# Side-chain choices in a minibinder against a bacterial PPC domain

How does a small helical protein hold on to a surface crowded with charge? The site on this bacterial PPC domain-containing protein mixes arginines and acidic residues with leucines, prolines, a threonine and helical glycines. A binder has to cover the nonpolar parts while finding partners for any polar groups it strips of water.

We examine a ranked series of variants of a 70-residue minibinder, each made from the best design so far and compared with it. All structures and binding outcomes here are computed predictions, and none comes from an experiment.

Target sequence: MRSELIHREKNGLRTFALAFRPGDEVLRGITGFAGELGLDAAEVTGLGAFSSATLGYFDLEKRDYEEIPVGEQAEVLTLVGNIASFRGEPRPHLHAVLGRRDGSTVGGHLLEARVRPILEVVITESPGHLRRETDEETGLPLLSPRGRPR

Starting binder sequence: VDLDKLPSLRRWIVLNDRYNRARTIAALQDVAAKAERFRQIAKADGDKFYAITYRHHKRSAEEKIARLRQ

Structure prediction before any mutation:
């Protein structure tokens, strides 16, 4: 994976372009990059292709993911999510919609993915803090904004 | 460096680097063993993100071992 700082705002907020190479794993790359750069609050978007992926559907009764394996090459029609602080560390939360060879789609929470031939990602720092806390109902680390009441 | 004592992100980064550098069955077996142990630690901590990530990491190491044995 390669990265470039492509913009810095006057308030210090950064925008990065990331290019994943064949065989790179997406969650490893984004989480590692966020840790190295101190990205505790950011938006993530991406386009490209995977050689394989595992998507998740969160089963509320089991309080766990049902895994959806994608064991074939797929187009990345949508990759969206954020990076927020959880237990003092950056935690990505990503969803994807993938296009199969026949044009059908499959989507879900992104648990794991391998890139081939490329994934192009833009990471944009968000103003303020994004933080996650464990949600009592689901056990998931969900965003917990501390905004003023309006 | 004792990976067991590192914060979660540091532990994962170090193991990922070892996986990428591993060139032997023995090195990949060590990665797989550590990934399984760290998966169990993440499960005990209620951290599904790392539990899933380490499971996939272990699987990847095991697949490389299988290819090297062919």
């Amino acid at each position: 994976m390669r990265s470039e700082l492509i913009h810095r705002e006057k308030n210090g907020l950064r925008t990065f372009a990331l290019a994943f190479r064949p065989g790179d794993e997406v969650l490893r790359g984004i989480t590692g990059f966020a840790g190295e750069l101190g990205l505790d609050a950011a938006e993530v978007t991406g386009l490209g292709a995977f050689s394989s992926a595992t998507l998740g559907y969160f089963d509320l009764e089991k309080r766990d993911y049902e895994e959806i394996p994608v064991g074939e090459q797929a187009e990345v029609l949508t990759l969206v999510g954020n990076i927020a602080s959880f237990r003092g560390e950056p935690r990505p939360h990503l969803h994807a919609v993938l296009g199969r060879r026949d044009g059908s789609t499959v989507g879900g929470h992104l648990l794991e993915a391998r890139v081939r031939p490329i994934l192009e990602v833009v990471i944009t720092e968000s103003p303020g803090h994004l933080r996650r806390e464990t949600d009592e109902e689901t056990g998931l680390p969900l965003l917990s904004p501390r905004g003023r009441p309006r | 460096v004792d990976l067991d004592k590192l914060p979660s992100l540091r532990r994962w980064i170090v193991l990922n680097d070892r996986y990428n550098r591993a060139r032997t069955i023995a090195a990949l077996q060590d990665v797989a063993a550590k990934a399984e142990r760290f998966r169990q630690i993440a499960k005990a901590d209620g951290d599904k993100f790392y539990a899933i990530t380490y499971r996939h990491h272990k699987r990847s190491a095991e697949e490389k071992i299988a290819r090297l044995r062919q």

The binder meets the target mainly through helices 1 and 3. Mutations always refer to the binder, and target residues are identified as such.

## Variant 1: W12F

W12, in helix 1, rests against target R28 and T31. Replacing it with phenylalanine gives a large predicted gain, and the mutation is carried forward.

F12 touches the same residues, while binder K48 gains a salt bridge to target D64 and binder S60 a hydrogen bond to target R28. The smaller ring may let the whole binder settle more closely.

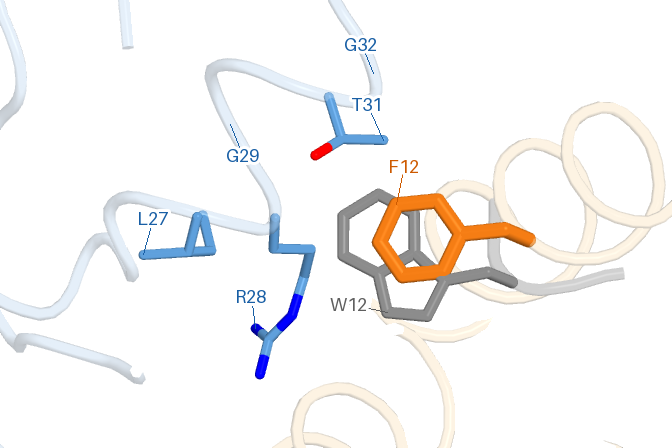
W12F beside target L27, R28, T31 and G32, with the old side chain gray, the new one orange and the target residues blue. These views use one predicted model apiece and draw its polar contacts as dashes; the text follows the consensus of the predictions, so the two can differ.

## Variant 2: F12E

Glutamate now replaces the ring that lies against target R28 and T31. Predicted affinity falls steeply, so F12 stays.

The model cannot place this binder reliably, leaving no contacts to interpret. A nearby arginine might seem to invite an acid, but this position probably needs to cover the nonpolar parts of its neighbours, where burying a charge is costly.

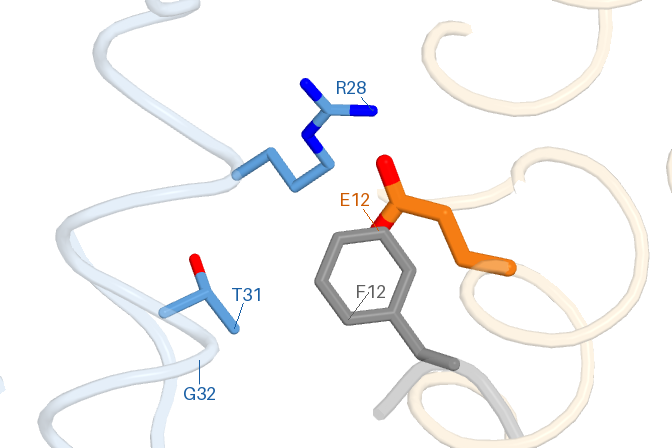
F12E with target R28, T31 and G32.

## Variant 3: N16D

N16, a turn further along helix 1, also leans on target R28. Changing its amide to a carboxylate is predicted to be harmless, but offers no advantage and is not kept.

D16 only grazes the arginine. New contacts appear elsewhere, including a salt bridge from binder R55 to target E112, without a net benefit.

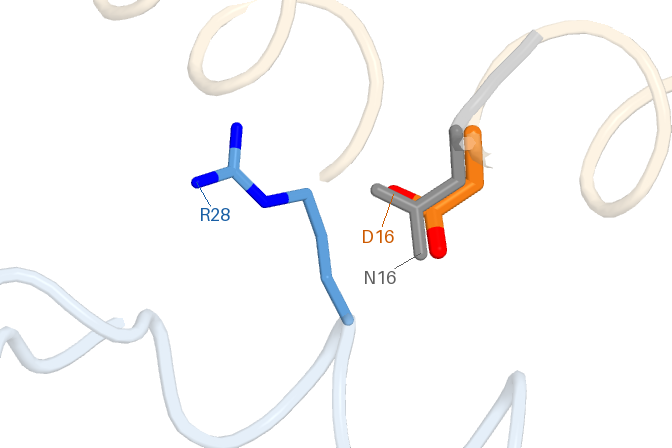
N16D next to target R28.

## Variant 4: I52W and E63M

In helix 3, I52 touches target L111 and E63 forms a salt bridge with target R114. Substituting tryptophan and methionine produces a predicted loss, and both are set aside.

W52 reaches target T54 and E67 and hydrogen-bonds to the backbone of target L111, but M63 has no lasting partner. The salt bridge from binder K48 to target D64 also disappears. Either the added bulk or the missing charge could be responsible.

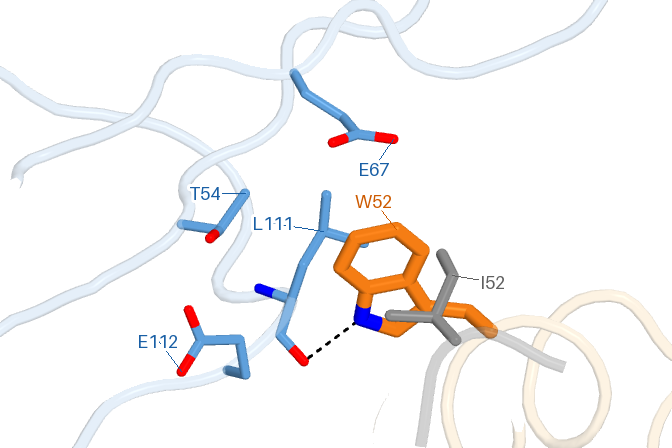
I52W among target T54, E67, L111 and E112.

## Variant 5: F49H and H57L

F49, early in helix 3, sits among target L27, T31, R91 and P92, while H57 lies against target R28. With histidine at 49 and leucine at 57, predicted affinity is about unchanged, and the pair is not adopted.

H49 gives up target L27 but hydrogen-bonds to target T31, and L57 maintains the contact with target R28. Both mutations may be neutral, or their effects may cancel.

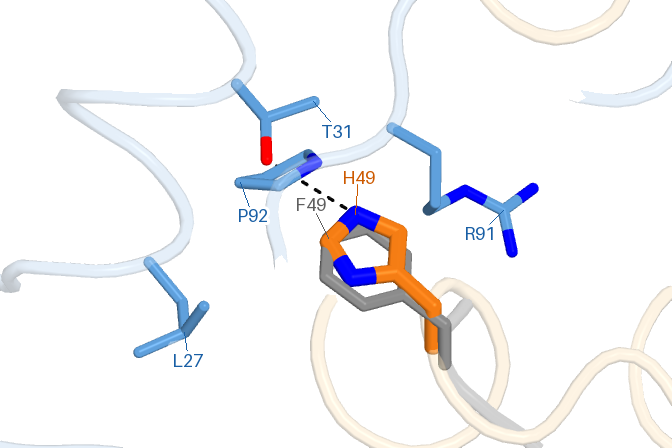
F49H with target L27, T31, R91 and P92.

## Variant 6: H56S

H56, midway along helix 3, presses against target E112. Shortening it to serine is predicted to be very helpful, and this becomes the best design so far.

S56 hydrogen-bonds to target R28 and E112. Around it, binder Y50 reaches target T31, binder T53 meets target R28, and binder R59 pairs with target E112, although binder N16 loses its contact. A plausible reading is that the smaller residue lets helix 3 sit closer over several turns.

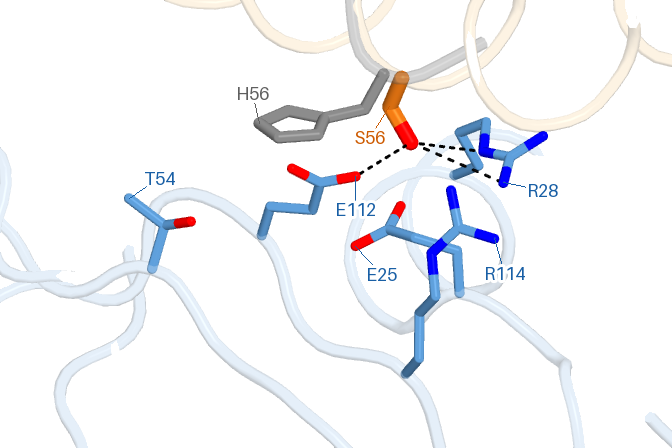
H56S amid target E25, R28, T54, E112 and R114.

## Variant 7: R55H

R55 extends from helix 3 to form a salt bridge with target E67. Histidine here is predicted to be harmful, so arginine is retained.

H55 makes no persistent contact with the target. Being shorter and mostly uncharged at neutral pH, it probably lacks both the reach and the charge that the pairing needs.

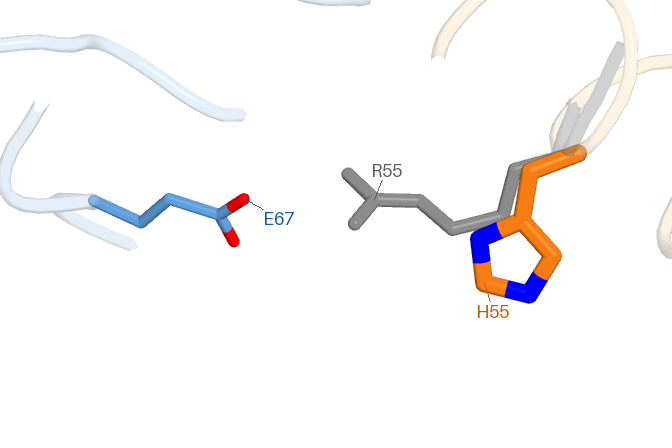
R55H and target E67.

## Variant 8: S60E

The hydroxyl-bearing S60, in helix 3, hydrogen-bonds to target R28 and R114. When it becomes glutamate, predicted affinity falls, and serine stays.

E60 does form a salt bridge with target R28 and lies against target R114. However, binder Y50 and T53 lose their target contacts. The longer side chain may prop the helix away, costing more than the charge pair returns.

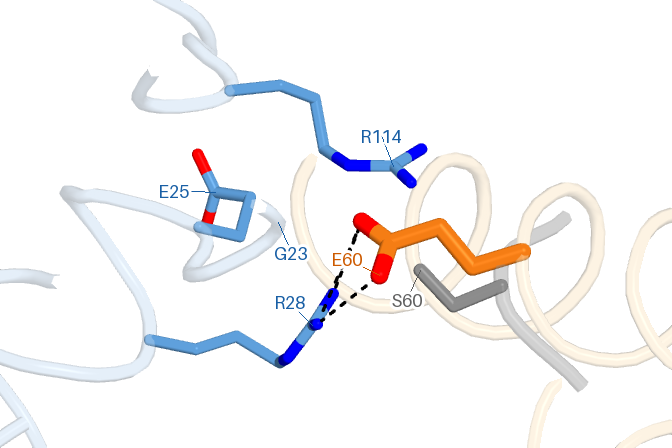
S60E near target G23, E25, R28 and R114.

## Variant 9: S56Q

Glutamine, also polar and neutral, takes the place of the serine that links target R28 and E112. The result is a large predicted loss, and the mutation is dropped.

Q56 touches target E25 and E112 and has a backbone hydrogen bond with target R28, but the hydrogen bond to target E112 is gone. Polarity alone seems insufficient, and glutamine is probably too long for the space.

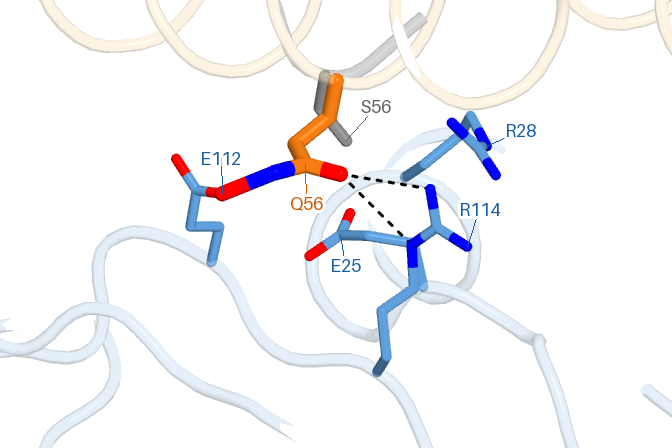
S56Q with target E25, R28, E112 and R114.

## Variant 10: D17Y

D17, in helix 1, has no stable contact with the target. Mutating it to tyrosine lowers predicted affinity, so aspartate remains.

Y17 finds no partner either. A backbone hydrogen bond between binder S8 and target E89 is lost, but the contacts do not clearly explain the result.

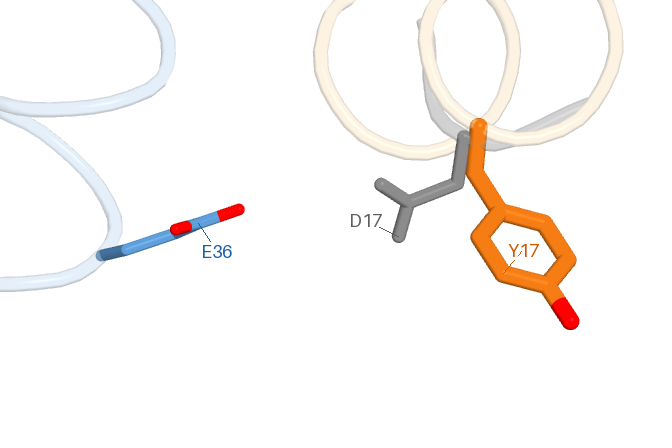
D17Y and target E36.

## Variant 11: R59E

This mutation reverses the charge of R59, the helix 3 residue paired with target E112. Predicted affinity hardly moves, and the best design so far keeps R59.

E59 sits near the like charge of target E112 but forms a salt bridge with target R114, which may compensate. Binder S56 loses its hydrogen bond to target E112, and binder S8 its bond to target E89, suggesting that neither is essential.

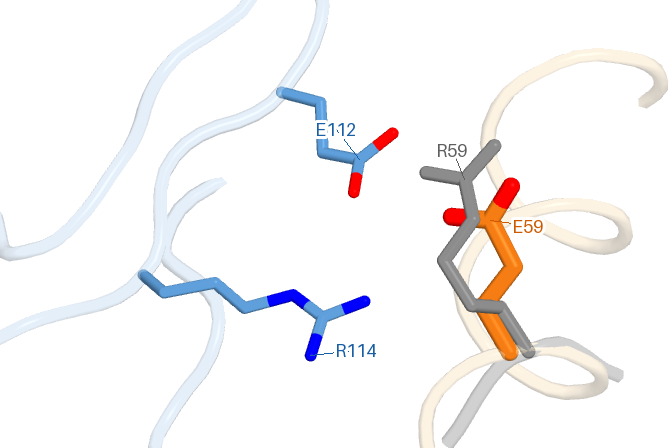
R59E beside target E112 and R114.

## Variant 12: I52L and R59K

Leucine replaces I52, which touches target L111, and lysine replaces R59, the partner of target E112. Together they are predicted to be harmless, though neither is carried forward.

L52 preserves the nonpolar contact. K59 loses the salt bridge and lies near the positive target R114, while binder K48 gains a hydrogen bond to the backbone of target R63. Again, the pairing at position 59 appears dispensable.

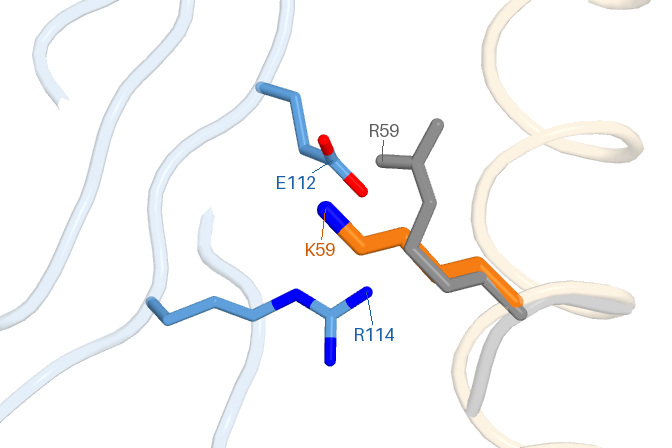
R59K beside target E112 and R114.

## Variant 13: E62R

E62 lies in helix 3 without any sustained target contact. Switching it to arginine brings neither a predicted gain nor a loss, and the design stays as it is.

R62 is likewise unengaged, which probably explains why its charge matters so little.

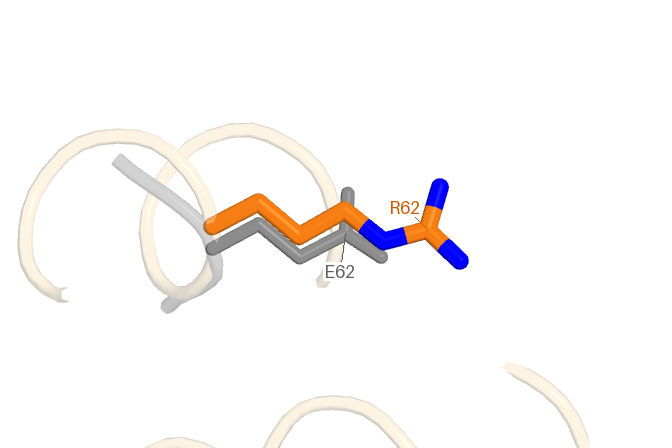
E62R, with no target residue near enough to draw.

## Variant 14: S56N and E63Q

Amides replace both S56, which bonds to target R28 and E112, and E63, which pairs with target R114. The combination is predicted to be harmful and is discarded.

N56 still touches target E112 but now hydrogen-bonds to the backbone of target L111, and Q63 merely brushes target R114. Binder Y50 leaves target T31, and binder T53 leaves target R28. Crowding at 56 and the lost charge at 63 are both plausible causes.

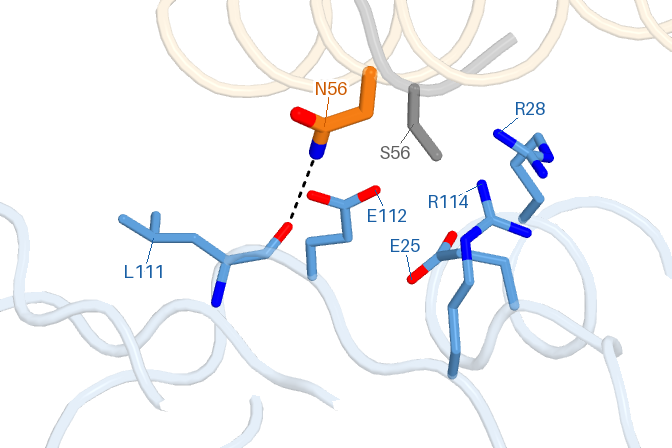
S56N among target E25, R28, L111, E112 and R114.

## Variant 15: S56E

Here S56 alone changes, putting a carboxylate where serine bonds to target R28 and E112. A predicted loss follows, and S56 is kept.

E56 forms a salt bridge with target R114 but lies against the equally negative target E112. Binder Y50 and T53 again let go of target T31 and R28, respectively. Extra length is a likely problem, with repulsion perhaps offsetting the new attraction.

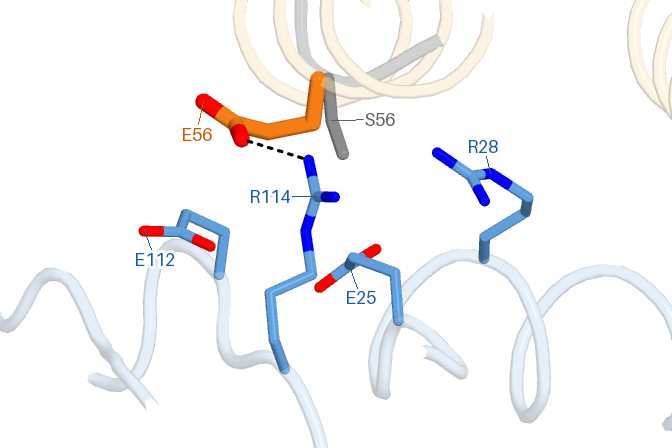
S56E with target E25, R28, E112 and R114.

## Variant 16: Y19G and Y50E

Y19, in helix 1, just skims target R28, while Y50, in helix 3, rests on target T31 and R91. Exchanging them for glycine and glutamate makes predicted affinity fall sharply, so both tyrosines stay.

No dependable bound arrangement emerges. Glycine may destabilize helix 1, and glutamate removes an aromatic surface from the interface, but their contributions cannot be separated.

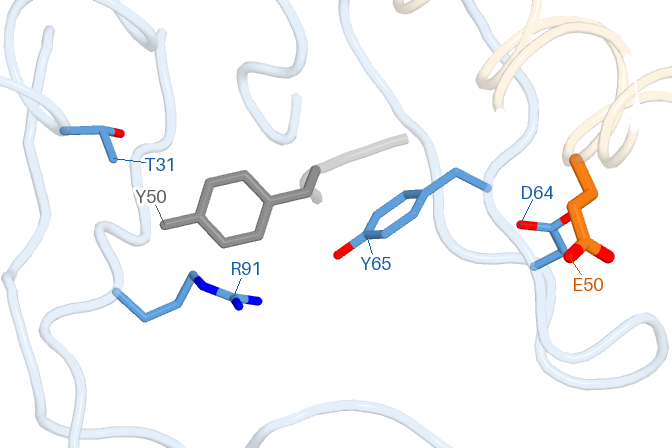
Y50E, with the variant superimposed on the earlier design's pose, near target T31, D64, Y65 and R91.

## Variant 17: F49Y and S56Y

F49 nestles against target L27, T31, R91 and P92, and S56 links target R28 and E112. Turning both into tyrosine is predicted to be very harmful, and neither change is retained.

Y49 keeps its neighbours and hydrogen-bonds to target T31. Y56 bonds to target T54 and E67 instead of serine's partners, and binder T53 loses target R28. A bulky residue at 56 fits the earlier pattern of losses, although F49Y may also contribute.

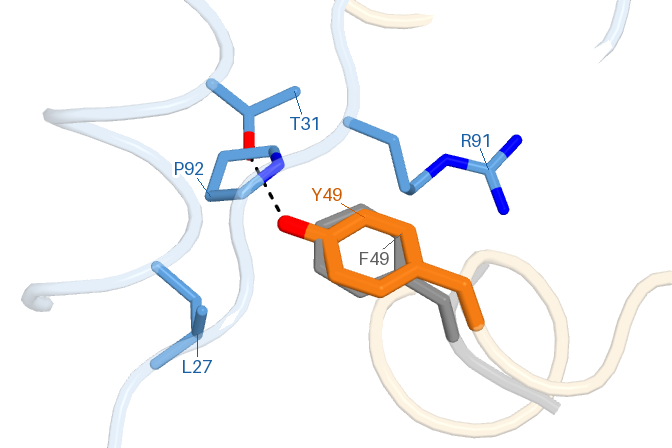
F49Y with target L27, T31, R91 and P92.

## Variant 18: Y50L and I52T

Y50 contacts target T31 and R91, and I52 contacts target L111. Trimming them to leucine and threonine gives a predicted loss, leaving the best design so far in place.

L50 holds only target R91, T52 still meets target L111, and binder K48 loses its salt bridge to target D64. New hydrogen bonds elsewhere do not make up the difference. Reduced nonpolar coverage at either position could be the cause.

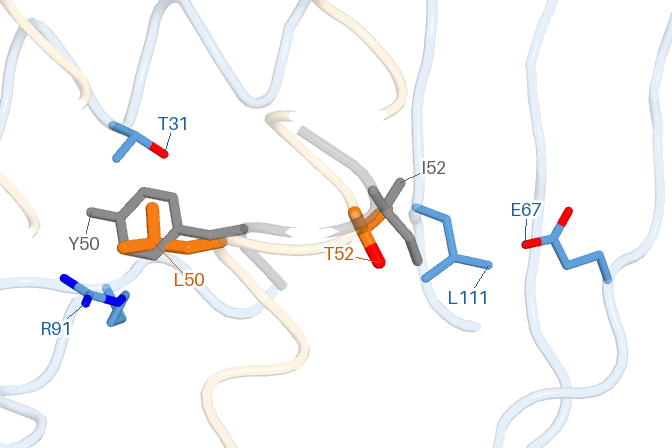
Y50L and I52T near target T31, E67, R91 and L111.

## Variant 19: T53L and H57L

T53 and H57, a turn apart in helix 3, both lie against target R28. With leucine at each, predicted affinity rises, and the pair is carried forward.

L53 spans target L27, R28 and T31, while L57 stays on target R28. Binder Y50 loses its target contacts, and binder S8 its backbone bond. Better nonpolar coverage of the target helix probably outweighs these losses. The new contacts point to L53, but neither mutation is tested alone.

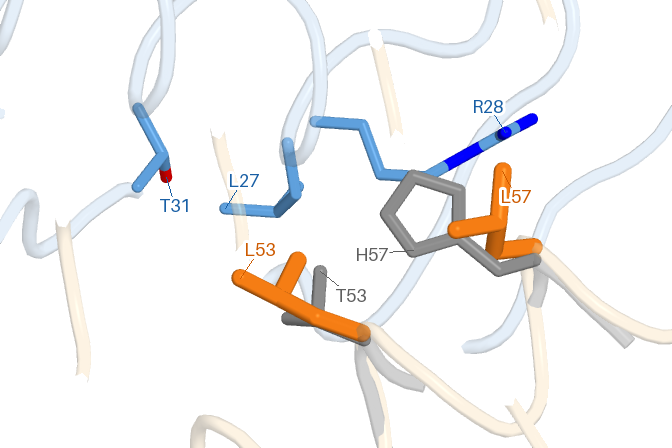
T53L and H57L against target L27, R28 and T31.

## The resulting design

The best design overall carries W12F, T53L, H56S and H57L. Its interface is modelled with confidence, and it shows a large predicted gain over the start.

Final binder sequence: VDLDKLPSLRRFIVLNDRYNRARTIAALQDVAAKAERFRQIAKADGDKFYAILYRSLKRSAEEKIARLRQ

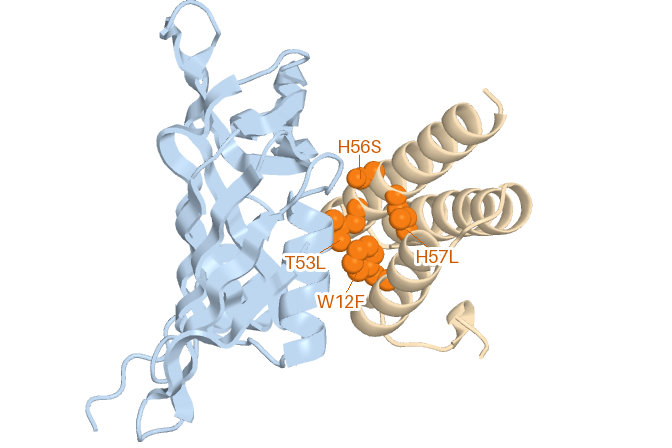
The whole final complex, with the target pale blue, the binder pale orange and the side chains that differ from the start as orange spheres.

## What this target wants from a binder

The predictions favor nonpolar coverage of the target helix bearing L27, R28 and T31, supplied by phenylalanine at binder position 12 and the leucine pair at 53 and 57. An arginine offers a hydrocarbon stem as well as a charge, and none of the acids tried near target R28 improves predicted binding. Binder L9, I13, F49 and I52 extend the nonpolar contact over target G35, P90, P92 and L111.

Among target R28, E112 and R114, the predictions favor small polar side chains. Serine outranks every alternative tried at binder position 56, and it outranks glutamate at 60.

Around these contacts, the modelled interface pairs binder D47, K48, R55 and E63 with target R91, D64, E67 and R114, respectively. Of these, only position 55 is tested alone, and there the long, positive arginine is preferred. Binder positions 59 and 62 tolerate either charge.

The predictions argue against glutamate or tryptophan at 12, larger residues at 56, glutamate at 60 and, for unclear reasons, tyrosine at 17. Across this site, they favor a close fit of the helices over an extra salt bridge or hydrogen bond that disturbs it.